The binder covered a mostly helical surface of a winged helix-turn-helix domain-containing protein from Bacteroidales. Charged and hydrophobic side chains lay side by side on the helices, next to a loop bearing methionine, leucine and aspartate.

Target sequence: MDKEQIGELAGIIWRTLNEKGKLSFEALLHETMLDSESVSTAIGWLAREDKIRFDEQNGITAFYVYHERYY

Starting antibody Fv: VH: EVQLVESGGGLVQPGGSLRLSCAASEFTLSIFPMSWVRQAPGKGLEWVSVINNNGNTNYADSVKGRFTISRDNSKNTLYLQMNSLRAEDTGVYYCARANRILGFYWGQGTLVTVSS VL: DIQMTQSPSSLSASVGDRVTITCQASQDISSYLNWYQQKPGKAPKLLIFDASKLQTGVPSRFSASGSGTDFTFTISSLQPEDIATYYCHQLDEAPYTFGQGTRLEIK

Predicted starting complex, target first:
Amino acid sequence: MDKEQIGELAGIIWRTLNEKGKLSFEALLHETMLDSESVSTAIGWLAREDKIRFDEQNGITAFYVYHERYY
Amino acid sequence: EVQLVESGGGLVQPGGSLRLSCAASEFTLSIFPMSWVRQAPGKGLEWVSVINNNGNTNYADSVKGRFTISRDNSKNTLYLQMNSLRAEDTGVYYCARANRILGFYWGQGTLVTVSS
Amino acid sequence: DIQMTQSPSSLSASVGDRVTITCQASQDISSYLNWYQQKPGKAPKLLIFDASKLQTGVPSRFSASGSGTDFTFTISSLQPEDIATYYCHQLDEAPYTFGQGTRLEIK
């Protein structure tokens, strides 16, 4: 898996979270029809770019898109 | 721009075989689920097959045992091998990148005609 | 297999009319339903995904709603370029079935 592929996956995961809101890892697998390696890699990429945040409740991690608000 | 281009359609006799190709550009085909959908002349859309990025496949009952979906990652190309063709297999065949939420992204289609 | 029943099969309306097309699934498909527009000789074009969300670049006169088994697609003010056949498509489980289509014409 190379850098271009990771970017393609990150785009799909970001759009999915942007449309559905907060989703767990398992929900992302279901919603995108992607495998575990692809979702994990995309999450790592998005986290590094500060495009998503993590939320953890009862031992379950979920992800969501964060936008800095100005107005 | 993401593009999917189907080819390999044509005229074939009943009982014959044909292999369709779908070349992907601007994305890596093997990391996404890919699907075939067909449309008989003047009729509605019919889903045919899917291959998931892990290689697992599923088929419509109407084509099971006769059609095989596959891909060649080195050529970034999806295939549909169609054997034991019947007149009712006549139609335009589309390939698509599949996503449960974001929907199908379609190619332009290739025509298959099964006729004596 | 999930059956998708689309109504009506054909529809004739005037420019400016509100057009409504419905789709009913034989079992609960959550929000895993898309709406496509297909013009003669062309590939289907995605209009609505996830039951109600408008695809980028699609005019705002198109909208949709529903979840579970009952889904509705609406054109708020019909335009001449909207002449097409419209399909609903479920992505809940394979085989990923389509409605039979609704052919839309201008009076």
């Amino acid at each position: 898996m190379d850098k271009e592929q990771i970017g393609e996956l990150a785009g799909i995961i970001w759009r999915t979270l942007n449309e559905k809101g907060k989703l767990s890892f398992e929900a992302l697998l279901h919603e995108t029809m992607l495998d575990s390696e692809s979702v994990s890699t995309a999450i790592g990429w998005l986290a590094r770019e500060d495009k998503i945040r993590f939320d953890e409740q009862n031992g379950i991690t979920a992800f969501y898109v964060y936008h800095e608000r100005y107005y | 721009e993401v593009q999917l281009v189907e080819s390999g359609g044509g005229l074939v006799q009943p009982g014959g075989s044909l292999r369709l190709s779908c070349a992907a550009s601007e994305f890596t085909l093997s990391i996404f689920p890919m699907s075939w959908v067909r449309q008989a002349p003047g009729k509605g859309l019919e889903w045919v097959s899917v291959i998931n990025n892990n290689g697992n496949t599923n088929y419509a009952d109407s084509v099971k045992g006769r059609f095989t979906i596959s891909r060649d990652n080195s050529k970034n190309t999806l295939y549909l091998q169609m054997n034991s063709l019947r007149a009712e297999d006549t139609g335009v065949y589309y390939c698509a990148r599949a996503n449960r939420i974001l929907g199908f992204y379609w190619g332009q289609g290739t025509l298959v005609t099964v006729s004596s | 297999d999930i059956q998708m029943t689309q109504s009506p099969s054909s529809l004739s309306a005037s420019v400016g009319d509100r057009v409504t097309i419905t789709c009913q699934a034989s079992q609960d498909i959550s929000s895993y339903l898309n709406w496509y527009q297909q013009k003669p000789g062309k590939a289907p074009k995605l209009l609505i995904f996830d039951a109600s969300k408008l695809q980028t670049g699609v005019p705002s006169r198109f909208s949709a709603s529903g979840s579970g088994t009952d889904f509705t697609f609406t054109i708020s003010s019909l335009q001449p370029e909207d002449i097409a056949t419209y399909y609903c498509h479920q992505l809940d489980e394979a085989p990923y079935t389509f409605g039979q289509g609704t052919r839309l014409e201008i009076k």

Binder residues are marked HC (heavy chain) or LC (light chain), and unmarked residues belong to the target. Numbering is sequential along each chain. However plausible, the structures and binding effects described here were computed, not measured.

## Variant 1: HC F27L and LC D50Y

HC Phe27 in CDR-H1 only grazed Glu8, while LC Asp50 in CDR-L2 formed a salt bridge with Lys20. Relative to the starting design, the substitutions were predicted to be detrimental to binding.

HC Leu27 remained peripheral. LC Tyr50 lay against Lys20 and hydrogen-bonded to it, but neither this nor new contacts elsewhere apparently made up for the lost charge pair.

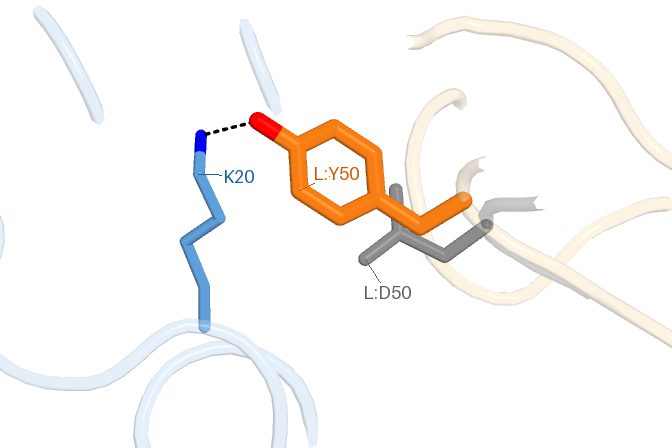
LC D50Y beside Lys20, with the old side chain gray, the new one orange and the target blue. Only one of the repeated predictions is pictured each time, with dashes for its possible hydrogen bonds; the text follows the consensus of the predictions, so the two can differ.

## Variant 2: HC F32I and HC N53D

HC Phe32 in CDR-H1 rested on Glu8 and Ile12, and HC Asn53 in CDR-H2 on Asp35. Grafting the pair onto the starting design loosened its predicted grip.

No reliable bound structure emerged. Repulsion between HC Asp53 and Asp35 was a plausible cause, as was the loss of aromatic packing.

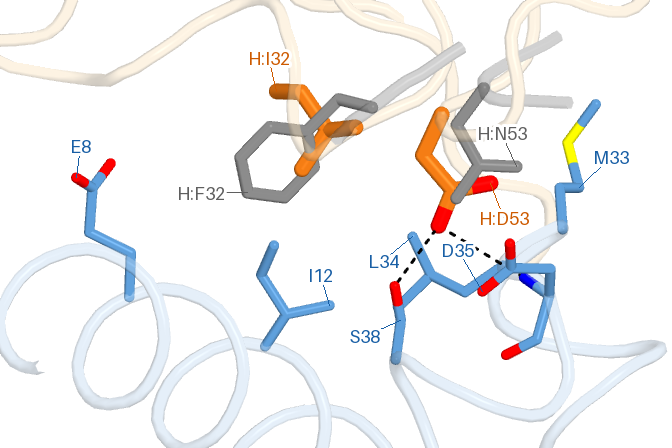
HC F32I and HC N53D, with Glu8, Ile12, Asp35 and neighboring target residues.

## Variant 3: HC T28S and HC F32Y

In CDR-H1, HC Thr28 touched Gln5 and hydrogen-bonded to Glu8, while HC Phe32 met Glu8 and Ile12. Checked in silico, the pair looked like an upgrade and became the current lead.

HC Ser28 preserved the threonine's contacts, and HC Tyr32 retained Ile12. Elsewhere, HC Ser30 gained a hydrogen bond to Gln5, HC Asn54 met Asp35, and LC Lys53 formed a salt bridge with Glu19. The benefit may have come from this broader resettling.

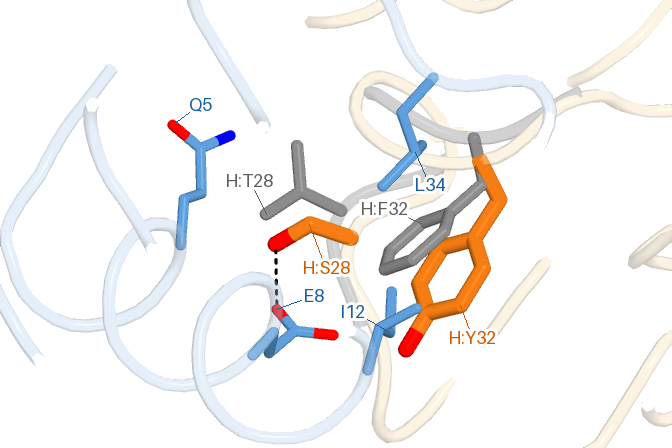
HC T28S and HC F32Y with Gln5, Glu8, Ile12 and Leu34.

## Variant 4: LC S31R and LC Y32S

In CDR-L1, LC Ser31 hydrogen-bonded to Lys20, and LC Tyr32 engaged His30 and Glu31 through packing and hydrogen bonds. The model estimated that the substitutions diminished binding relative to the current lead.

LC Arg31 brought positive charge close to Lys20, and LC Ser32 made no lasting contact. Repulsion and lost packing probably both contributed.

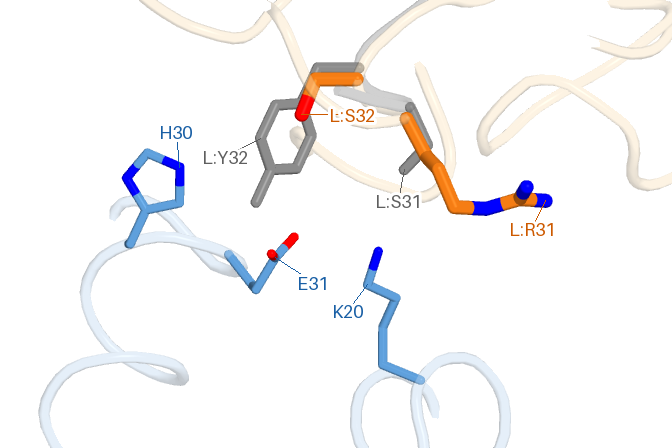
LC S31R and LC Y32S with Lys20, His30 and Glu31.

## Variant 5: HC F27W and HC N53W

In the current lead, HC Phe27 skimmed Glu8, while HC Asn53 touched Leu34 and hydrogen-bonded to Ser38 and the Asp35 backbone. With both tryptophans, the complex was expected to form about as readily, and the lead was retained.

HC Trp27 only brushed Gln5, and HC Trp53 lay on Leu34 and Asp35. Added packing and a salt bridge from HC Arg97 to Glu8 may have offset hydrogen bonds lost in CDR-H1 and CDR-H2.

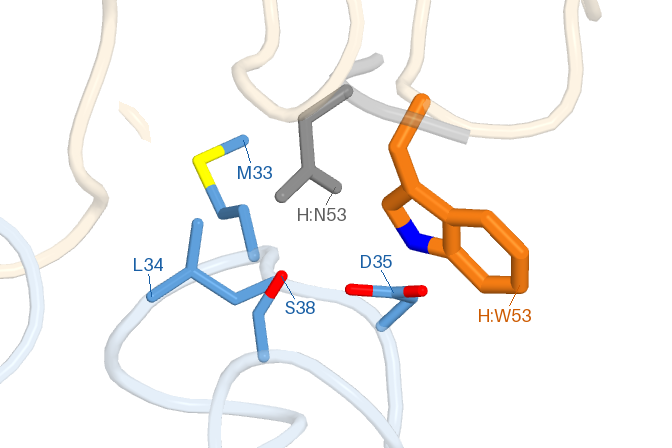
HC N53W with Met33, Leu34, Asp35 and Ser38.

## Variant 6: HC I31N and HC R100K

HC Ile31 in CDR-H1 covered Gln5, Glu8 and Leu9. HC Arg100 in CDR-H3 lay along His30, Glu31 and Met33, hydrogen-bonding to the His30 backbone. Introducing the pair into the current lead brought a decline in predicted binding.

HC Asn31 kept Leu9 and hydrogen-bonded to Glu8 and the Gln5 backbone. HC Lys100 packed similarly but bonded to the side chain of His30. The new bonds perhaps failed to repay the cost of stripping water from polar groups.

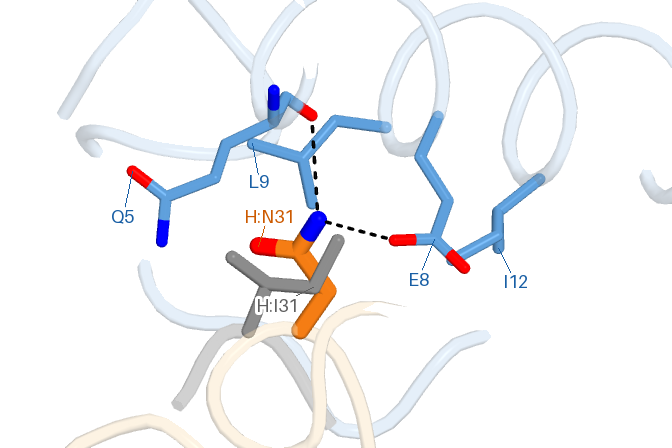
HC I31N with Gln5, Glu8, Leu9 and Ile12.

## Variant 7: HC I31V and HC N53D

HC Ile31 contacted Gln5, Glu8 and Leu9, and HC Asn53 engaged Leu34, Asp35 and Ser38. Relative to the current lead, the pair was predicted to be strongly detrimental.

The binder could not be placed with confidence. The same had happened in variant 2, casting suspicion on the shared aspartate near Asp35, although it was never tested alone.

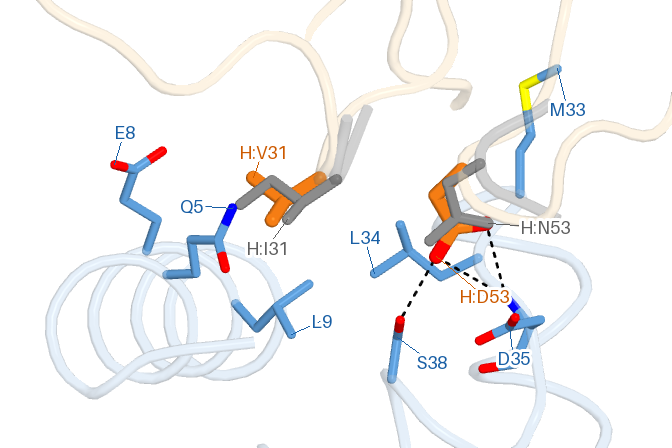
HC I31V and HC N53D with target residues including Gln5, Leu9, Asp35 and Ser38.

## Variant 8: HC I101K

HC Ile101 in CDR-H3 leaned against Thr16 and Lys20. Grafting lysine onto the current lead here greatly loosened its modelled grip.

There was no dependable structure to inspect, but placing positive charge beside Lys20, at the expense of a hydrophobic contact, was the likely problem.

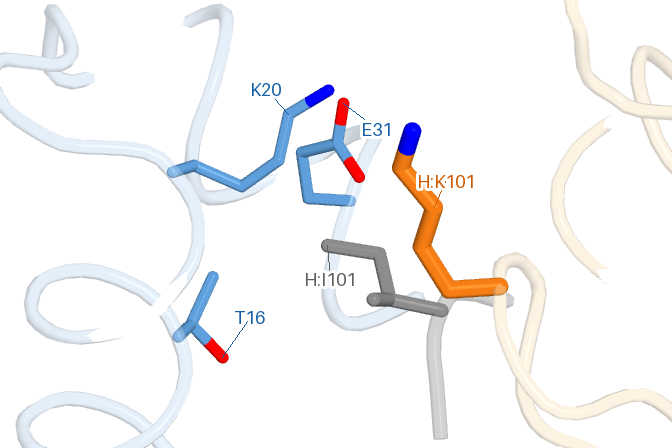
HC I101K with Thr16, Lys20 and Glu31.

## Variant 9: LC Y96R

LC Tyr96 in CDR-L3 packed against Met33. Checked in silico against the current lead, arginine looked like a major downgrade.

The bound arrangement was left uncertain. Methionine pairs well with aromatic rings, and a charged group presumably made a poor replacement.

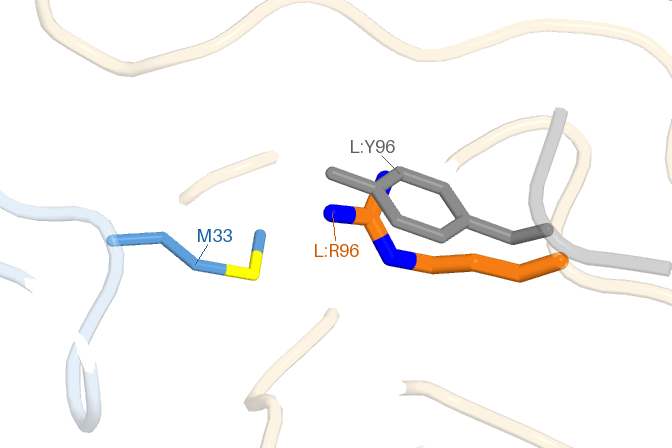
LC Y96R with Met33.

## Variant 10: HC I31V and HC N52L

HC Ile31 touched Gln5, Glu8 and Leu9, whereas HC Asn52 in CDR-H2 had no stable target contact. The model estimated that the pair boosted binding, and this variant became the current lead.

HC Val31 retained Gln5 and Leu9, and HC Leu52 reached Met33. Added hydrophobic cover for the methionine offered an explanation, though the substitutions were not separated. Valine's acceptability here also strengthened the case against the aspartate in variant 7.

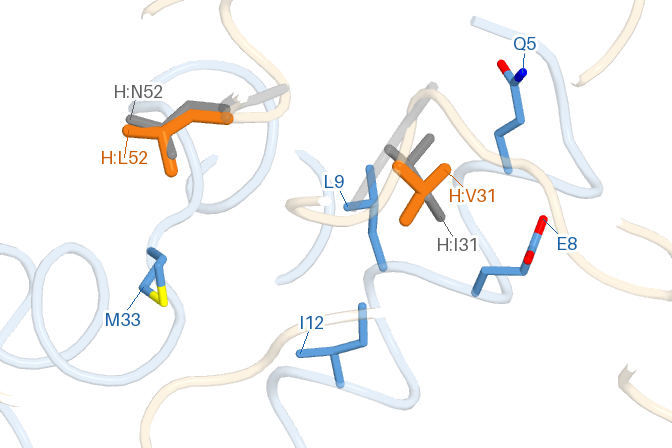
HC I31V and HC N52L with Gln5, Glu8, Leu9, Ile12 and Met33.

## Variant 11: HC S28T and HC Y32F

These substitutions restored the starting residues where HC Ser28 hydrogen-bonded to Glu8 and HC Tyr32 rested on Ile12. The complex was expected to form less readily than with the current lead.

HC Thr28 added packing on Gln5, and HC Phe32 on Glu8, but HC Ser30 lost its hydrogen bond to Gln5. This mirrored variant 3 and again suggested an indirect effect.

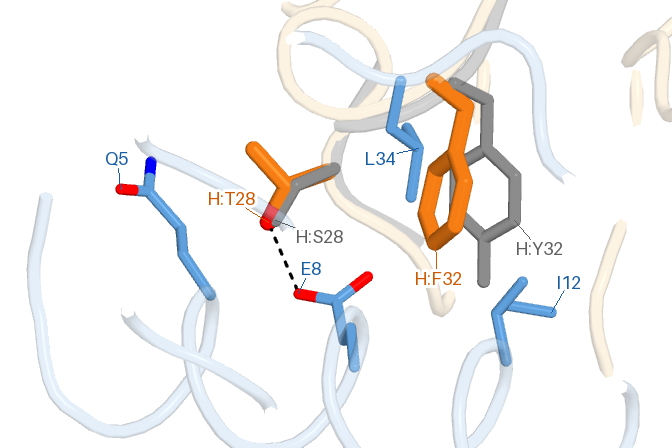
HC S28T and HC Y32F with Gln5, Glu8, Ile12 and Leu34.

## Variant 12: HC N99S

HC Asn99 in CDR-H3 made only glancing contact with Ile12, Glu31, Thr32 and Met33. Introducing serine brought an improvement in predicted binding, and the variant became the current lead.

HC Ser99 merely brushed Met33, so the contacts did not explain the gain. A smaller side chain may simply have fitted more easily.

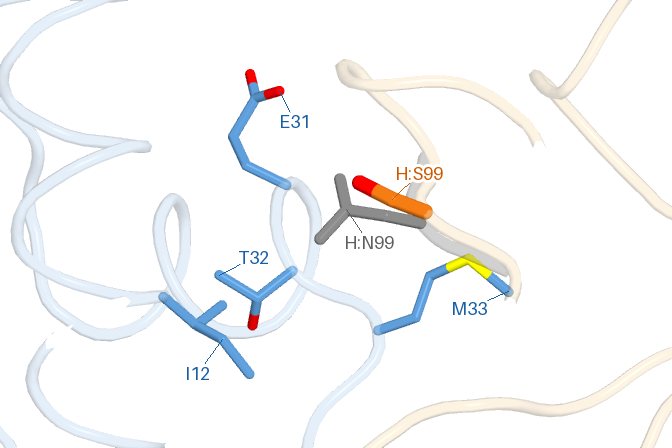
HC N99S with Ile12, Glu31, Thr32 and Met33.

## Variant 13: HC Y32F and HC L52N

HC Tyr32 lay on Ile12 and HC Leu52 on Met33. Relative to the current lead, reverting both was predicted to be highly detrimental.

HC Phe32 kept Ile12, but HC Asn52 scarcely reached Met33. Uncovering the methionine probably mattered, though the missing tyrosine hydroxyl could have contributed.

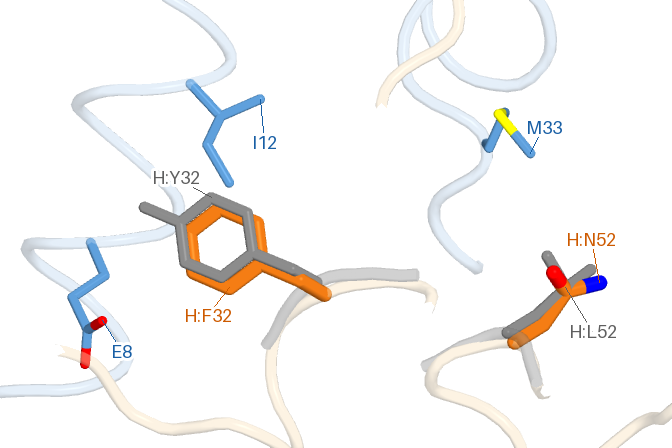
HC Y32F and HC L52N with Glu8, Ile12 and Met33.

## Variant 14: HC F27H and LC Y96V

HC Phe27 grazed Glu8, and LC Tyr96 sat against Met33. Grafting the pair onto the current lead sharply loosened its computed grip.

HC His27 packed against Glu8 and hydrogen-bonded to it as nearby bonds rearranged, while LC Val96 made no steady contact. Together with variant 9, this suggested that Met33 needed the aromatic ring.

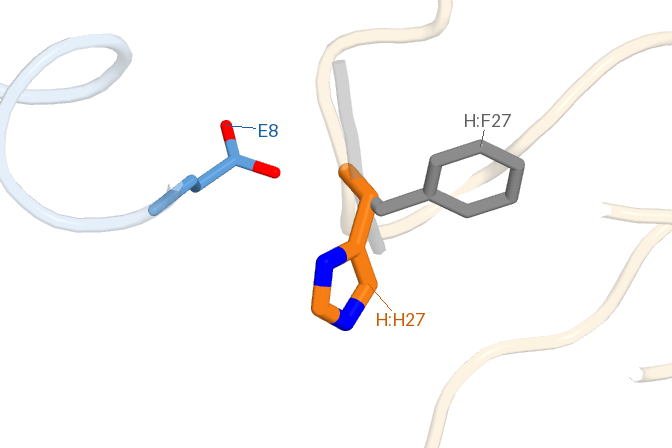
HC F27H with Glu8.

## Variant 15: HC L102D and LC Y32R

HC Leu102 in CDR-H3 rested on Arg15, and LC Tyr32 held His30 and Glu31. Checked in silico, the pair looked like a large downgrade from the current lead.

HC Asp102 formed a salt bridge with Arg15, and LC Arg32 formed another with Glu31 while retaining His30. However, LC Phe49 lost its packing on Glu19, and LC Tyr96 on Met33. The charge pairs, competing with water, probably could not compensate.

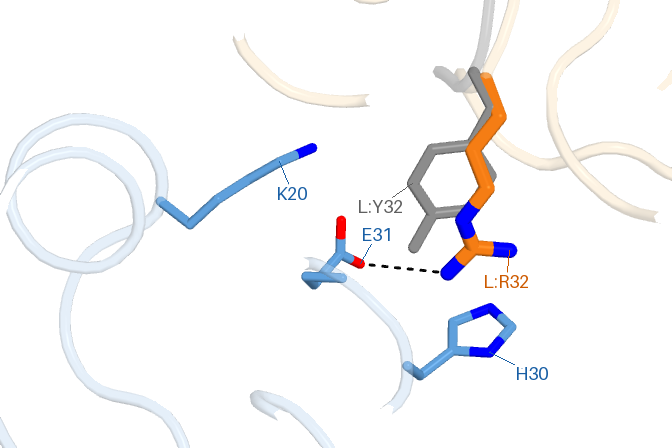
LC Y32R with Lys20, His30 and Glu31.

## What the predictions favored

Variant 12 was the best overall, with predicted binding far better than the start. It carried HC T28S, I31V, F32Y, N52L and N99S, with an unchanged LC.

Final sequence: VH: EVQLVESGGGLVQPGGSLRLSCAASEFSLSVYPMSWVRQAPGKGLEWVSVILNNGNTNYADSVKGRFTISRDNSKNTLYLQMNSLRAEDTGVYYCARASRILGFYWGQGTLVTVSS VL: DIQMTQSPSSLSASVGDRVTITCQASQDISSYLNWYQQKPGKAPKLLIFDASKLQTGVPSRFSASGSGTDFTFTISSLQPEDIATYYCHQLDEAPYTFGQGTRLEIK

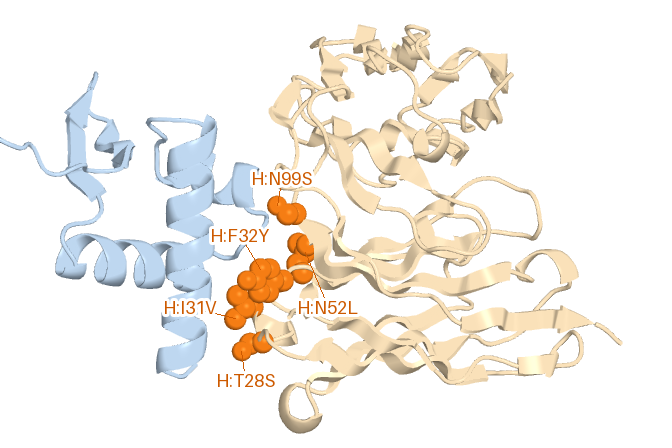
The final complex, with the target pale blue, the binder pale orange and substituted side chains as orange spheres.

The predictions favored hydrophobic cover around Met33, supplied by HC Pro33, HC Leu52 and the ring of LC Tyr96. Along the helix from Gln5 to Ile12, they favored HC Ser28 together with HC Tyr32, and an aliphatic residue at HC position 31. In CDR-H3, the preferred set was small HC Ser99, HC Arg100, and hydrophobic HC Ile101 and HC Leu102. LC Tyr32 against His30 and Glu31, and acidic LC Asp50 against Lys20, appeared worth keeping, although many of these preferences rested on paired substitutions.

The features to avoid, by the same predictions, were positive charge near Lys20 or in place of LC Tyr96, negative charge near Asp35, and new salt bridges made at the expense of existing packing.